User: How can a binder grip a surface where greasy side chains lie among charged ones? My target is the C-terminal domain of rice DHAR1, a probable cytosolic glutathione S-transferase.

Target: DSDVITQVIEEKYPTPSLVTPPEYASVGSKIFSCFTTFLKSKDPNDGSEKALLTELQALEEHLKAHGPFINGQNISAADLSLAPKLYHLQVALEHFKGWKIPEDLTNVHAYTEALFSRESFIKTKAAKEHLIAGWAPKVNA

Starting 65-residue minibinder: MSYEEQIISKFRLYLEEKEKEPFSGESFFMAFRQFKKLVGEDGGSEEAEKAMEEFLKLIMEEIKN

The predicted pose of the binder on its target:
Amino acid sequence: DSDVITQVIEEKYPTPSLVTPPEYASVGSKIFSCFTTFLKSKDPNDGSEKALLTELQALEEHLKAHGPFINGQNISAADLSLAPKLYHLQVALEHFKGWKIPEDLTNVHAYTEALFSRESFIKTKAAKEHLIAGWAPKVNA
Amino acid sequence: MSYEEQIISKFRLYLEEKEKEPFSGESFFMAFRQFKKLVGEDGGSEEAEKAMEEFLKLIMEEIKN
């Protein structure tokens, strides 16, 4: 169970704490589902792109007010949950739709750059070609 | 080589490097979230399930000391 594993990791490595305050725990939580709906969409007028942009804009506003990470200066569990989701979003939408996160979402761009440059992310990320191969059956279905 | 086989291979290489660098909560948490995203939440192939089981074993062994 993912919640059990997360709790065990925090118990073993309590310093620095990675606990995200409850008021910020849902920041960005709809981004991945909006991303997958848009990625699989075959109708440019079904509103799926706008739905994703709405959620990315909400993340942008949060990071502007409270950043650079969801809980401020210190990375926490919410960021670690969101990092692979944003990477999958970035790679898959560029490849399958020719779509990139709008450049005017400057705090989101800085956020992904900070997350994707962390050693913990670099050592565990999938190569782009394998990530694309994993999404291809779902996009073409 | 399948997508799942390459995930397993990358994870094994990450664990082989652990003796050269200190472990941290961030490192394990990030690795867990990365592999969980790759293998999917609604279940997956038998290889994806095996990869998650190996990852959980290694995490639990490291946590026990």

Reply: It has to cover nonpolar patches while leaving charges paired or in water. All structures and binding outcomes here are computed, and none comes from an assay. Each round mutates the template, the best version so far of this three-helix binder.

User: Which way does binding move with L38F?

Reply: Binder Leu38, in helix 2, rests against target Ala126. Predicted binding deteriorates. The phenylalanine cannot be placed reliably; its ring may be too bulky here.

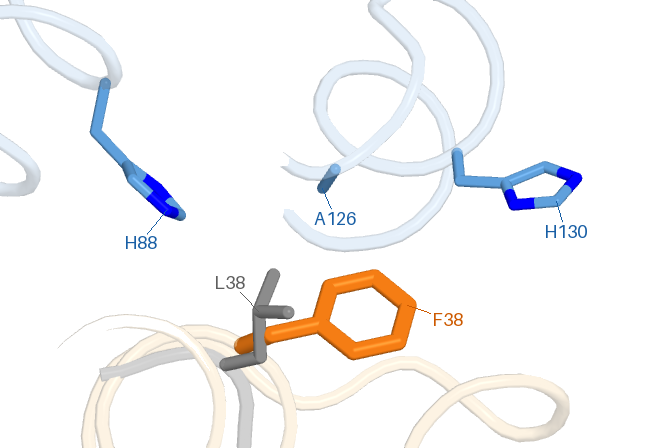
L38F near target His88, Ala126 and His130, with the old side chain gray, the new one orange and target residues blue. The close-ups each come from a single predicted structure, whose polar contacts are dashed; the text follows the consensus of the predictions, so the two can differ.

User: Would I regret ordering R33D?

Reply: Binder Arg33, in helix 2, touches target Leu80 and hydrogen-bonds to Ser81, close to the similarly charged Lys85. You probably would: modelled binding gets worse. No dependable pose emerges, but aspartate may be too short and polar to cover Leu80.

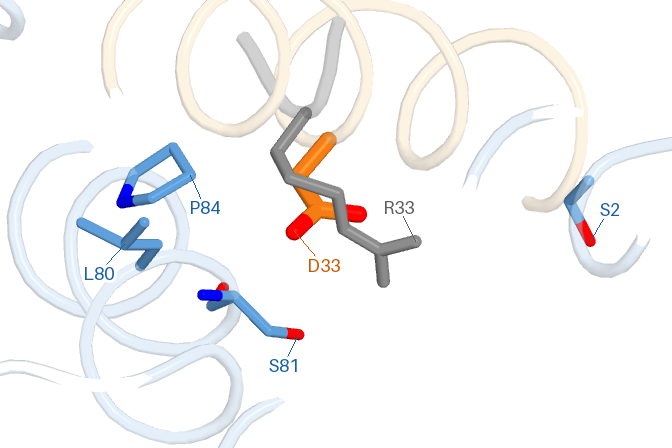
R33D beside target Leu80, Ser81 and Pro84.

User: Would swapping in F29R/K37L be an upgrade?

Reply: On binder helix 2, Phe29 meets target Thr6, Leu18, Ala77 and Leu80, while binder Lys37 meets target Phe32, Pro84, Lys85 and His88. The prediction is a wash. The pose shifts, Leu37 keeps the same partners, and Arg29 forms a salt bridge with target Glu10 and hydrogen bonds to the target backbone. Gains may offset contacts lost along binder helix 1.

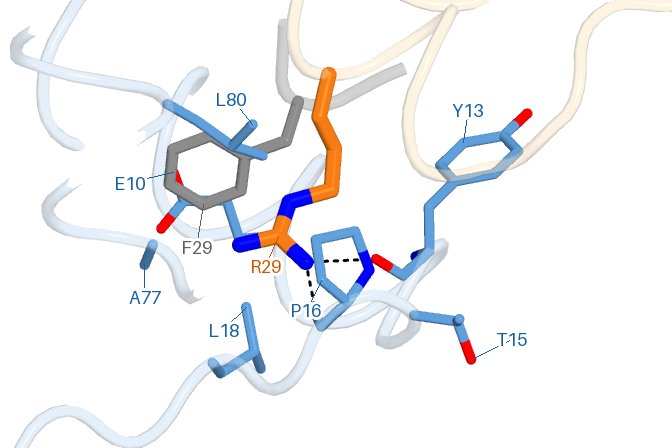
F29R among target Glu10, Tyr13, Pro16 and Leu80.

User: In which direction does Y3W/R33L take binding?

Reply: Binder Tyr3, in helix 1, leans on target His130, and binder Arg33 on target Leu80 and Ser81. Predicted binding moves neither way. The pose is uncertain, so contacts cannot explain this, and the starting design remains the template.

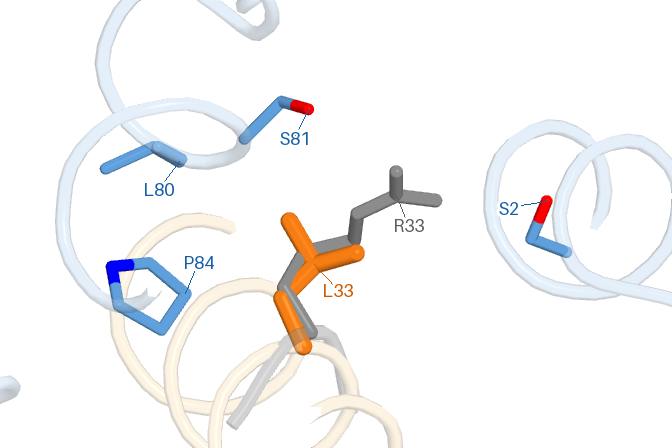
R33L near target Leu80, Ser81 and Pro84.

User: Is I7Y/E62M an order I'd regret?

Reply: Binder Ile7, in helix 1, has no steady partner, and Glu62, in helix 3, grazes target Lys12. No, predicted binding improves, and both mutations enter the template. Tyr7 lies against target Thr124 and hydrogen-bonds to its backbone, while Met62 makes no lasting contact. Binder Ala31 also reaches Thr124. Tyrosine's reach and hydroxyl plausibly help, though neither mutation is tested alone.

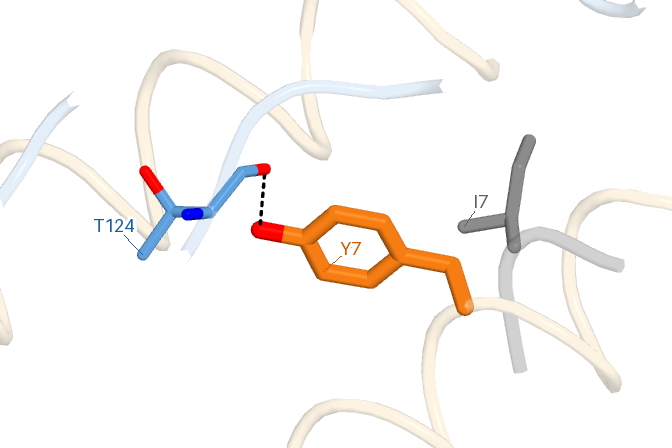
I7Y beside target Thr124.

User: Suppose someone swaps in F29I/F32K. An upgrade?

Reply: These helix 2 rings touch target Thr6, Ala77 and Leu80, and target Ile5, respectively. It is a large predicted downgrade. Without a trustworthy pose, I can only suggest that losing both rings and bringing charge toward Ile5 spoils a nonpolar patch.

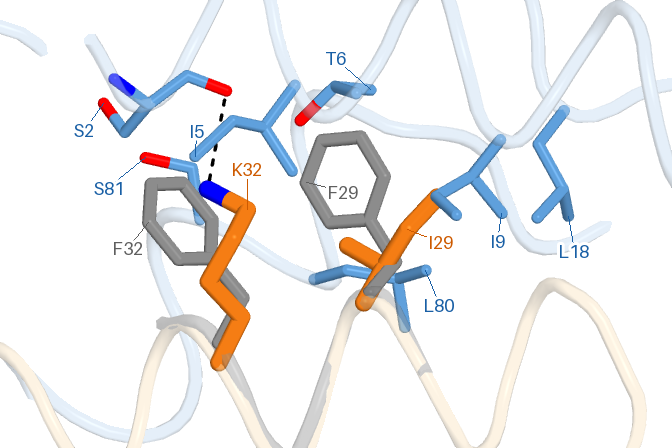
F29I/F32K with target Ile5, Thr6, Ile9 and Leu80.

User: Which way does A31H/K37W go?

Reply: Binder Ala31, in helix 2, touches target Thr124, and binder Lys37 lies among target Phe32, Pro84, Lys85 and His88. Computed binding goes down. Neither replacement is placed with confidence; either could crowd the interface.

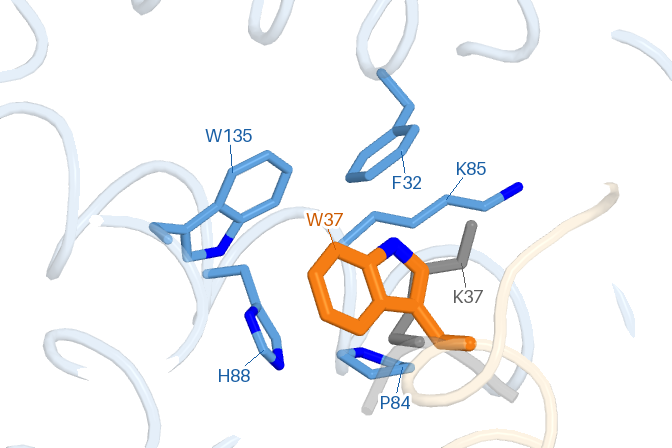
K37W among target Phe32, Pro84, Lys85, His88 and Trp135.

User: Would I be sorry to order F28R?

Reply: Binder Phe28, in helix 2, sits against target Ile9 and Tyr13. Perhaps: predicted binding is probably worse. Arg28 keeps both partners and adds a hydrogen bond to Tyr13, which may not repay putting charge on a greasy surface.

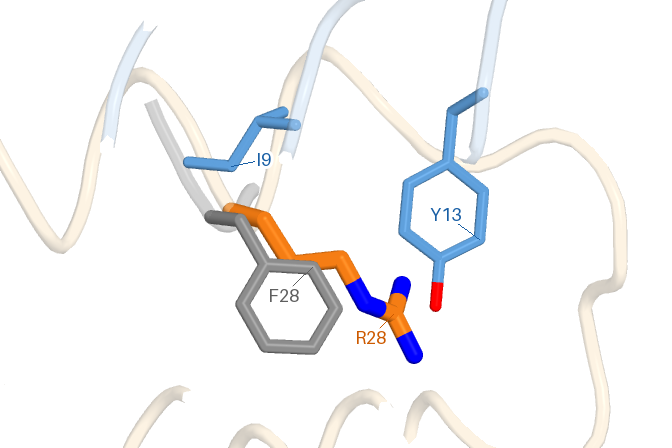
F28R beside target Ile9 and Tyr13.

User: Would E26L/I63G be a step up?

Reply: Binder Glu26, in helix 2, forms a salt bridge with target Arg118, hydrogen-bonds to Ser120 and touches Ile75 and Leu80. Binder Ile63, in helix 3, meets target Val8 and Lys12. The prediction is a large step down, with no reliable pose. Leucine cannot make glutamate's polar bonds, and glycine removes packing and can loosen a helix, so either could be responsible.

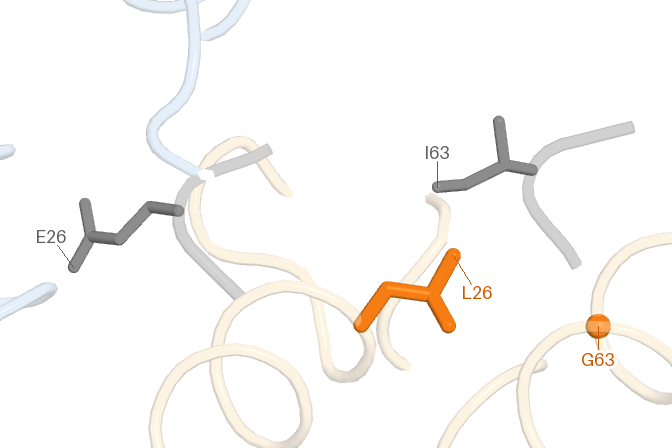
E26L/I63G, with the old binder overlaid on the new pose and no target residue near enough to draw.

User: How does binding shift with D42L?

Reply: Binder Asp42, in helix 2, only brushes target Lys138. Predicted binding rises greatly, and D42L joins the template. Leu42 nestles against target His88, Leu131, Gly134 and Trp135, probably burying nonpolar surface that suits aspartate poorly. Meanwhile, binder Tyr7 moves from target Thr124 to Ala126, hydrogen-bonding to His130 and the Ala127 backbone.

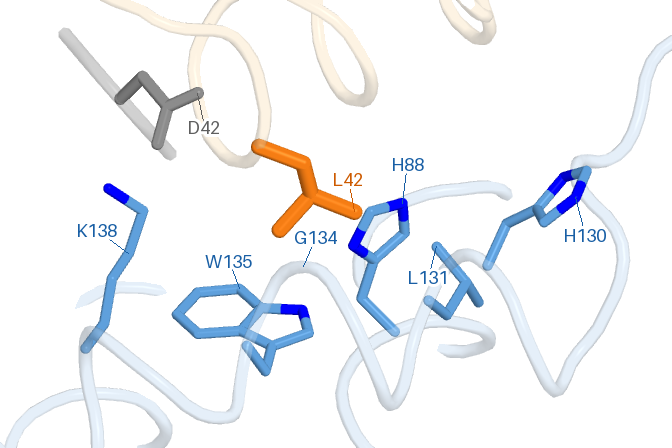
D42L near target His88, Leu131, Gly134 and Trp135, with the old binder overlaid on the new pose.

User: Would I regret ordering F29I alone?

Reply: Binder Phe29 now contacts target Thr6, Ile9, Leu18 and Leu80. No, modelled binding improves, and the template takes F29I. Ile29 trades target Leu18 for Glu10, and binder Ile59 reaches target Ile9, so the smaller side chain may let the helices settle. This casts suspicion on F32K in the earlier pair, although the template has since changed.

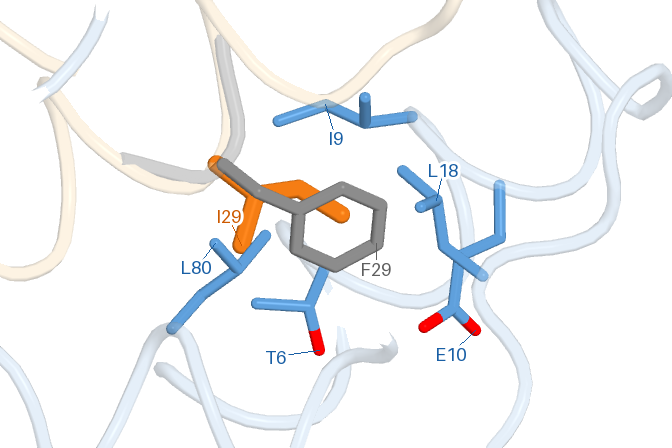
F29I among target Thr6, Ile9, Glu10, Leu18 and Leu80.

User: Is K18N/R33Y an upgrade?

Reply: Binder Lys18, in helix 1, has a salt bridge to target Glu119, and binder Arg33 still meets target Leu80 and Ser81. It is a steep predicted downgrade. Asn18 loses the bridge, Tyr33 adds target Ser2 and Thr6, and binder Tyr7 loses its hydrogen bonds. The lost polar links may outweigh the added packing, but neither mutation is isolated.

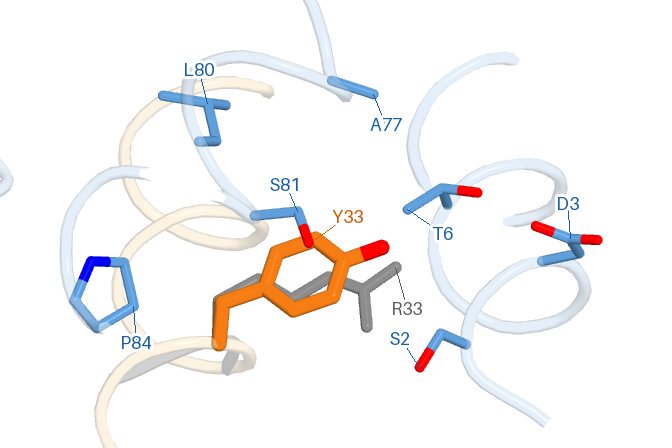
R33Y near target Ser2, Thr6, Leu80 and Ser81.

User: Does Y3P move binding up or down?

Reply: Binder Tyr3 no longer has a steady target partner. Expected binding stays level. Pro3 has none either, and a helix's first turn often tolerates proline, which may explain the indifference.

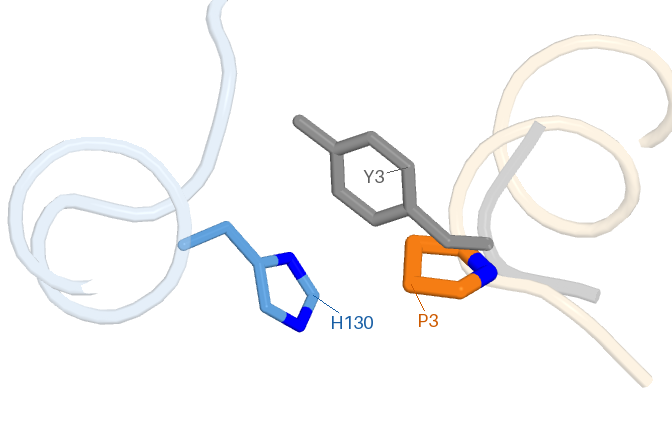
Y3P with target His130.

User: Is I63A something I'd regret?

Reply: Binder Ile63 contacts target Val8, Ile9 and Lys12, its backbone hydrogen-bonding to Lys12. Not really: predicted binding is about unchanged. Ala63 merely skims those residues, so this packing seems dispensable. That points toward E26L in the earlier pair, though glycine could do harm that alanine does not.

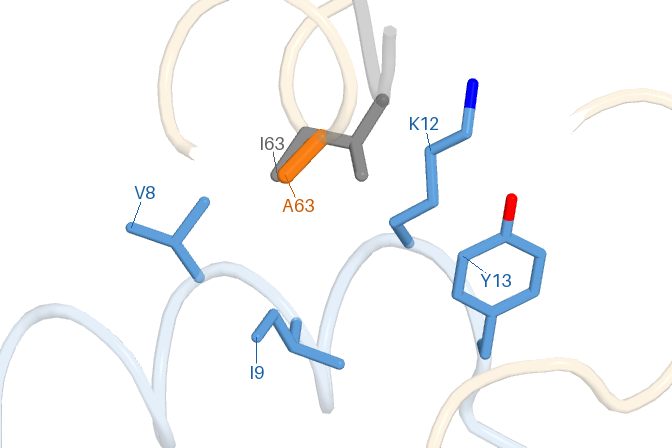
I63A beside target Val8, Ile9 and Lys12.

User: Suppose K37L/I59L goes in. An upgrade?

Reply: Binder Lys37 meets target Phe32, Pro84, Lys85 and His88, while Ile59, in binder helix 3, meets target Ile5 and Ile9. The prediction is more of a wash, so the template stands. Leu37 retains lysine's partners, and Leu59 only grazes Ile5. Lysine's hydrocarbon stem may matter more here than its charge.

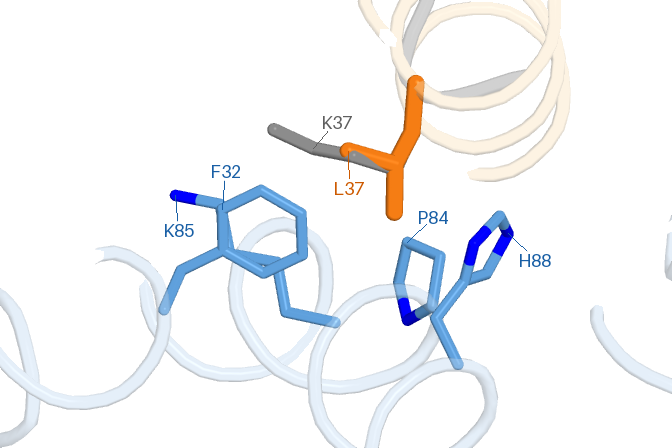
K37L among target Phe32, Pro84, Lys85 and His88.

User: Which design comes out best?

Reply: The one carrying I7Y/F29I/D42L/E62M, which has a confidently modelled interface and is predicted to bind far better than the start.

Its sequence: MSYEEQYISKFRLYLEEKEKEPFSGESFIMAFRQFKKLVGELGGSEEAEKAMEEFLKLIMEMIKN

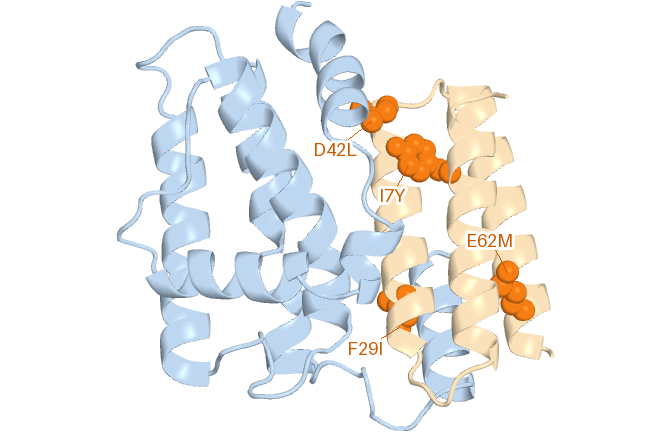
The final complex, with the target pale blue, the binder pale orange and the mutated side chains as orange spheres.

User: What does this target want from a binder?

Reply: The predictions favor an interface built around binder helix 2, with aliphatic side chains at two spots: above all leucine at 42, against target Leu131 and Trp135, and isoleucine at 29, against target Ile9 and Leu80. They also favor keeping binder Leu38 and probably Phe28. Binder Met30 and Gln34 contact target Phe121 but remain untested.

Paired mutations suggest, less firmly, a hydrogen-bonding tyrosine at binder position 7, a nonpolar residue at 32, and keeping Glu26 and Lys18 opposite target Arg118 and Glu119. Binder position 37 appears to accept lysine or leucine, and positions 3 and 63 tolerate proline and alanine, respectively.

The predictions disfavor phenylalanine at 38, aspartate at 33 and probably arginine at 28. Bulky rings at 31, 33 and 37 are also suspect, though each appears only alongside another mutation.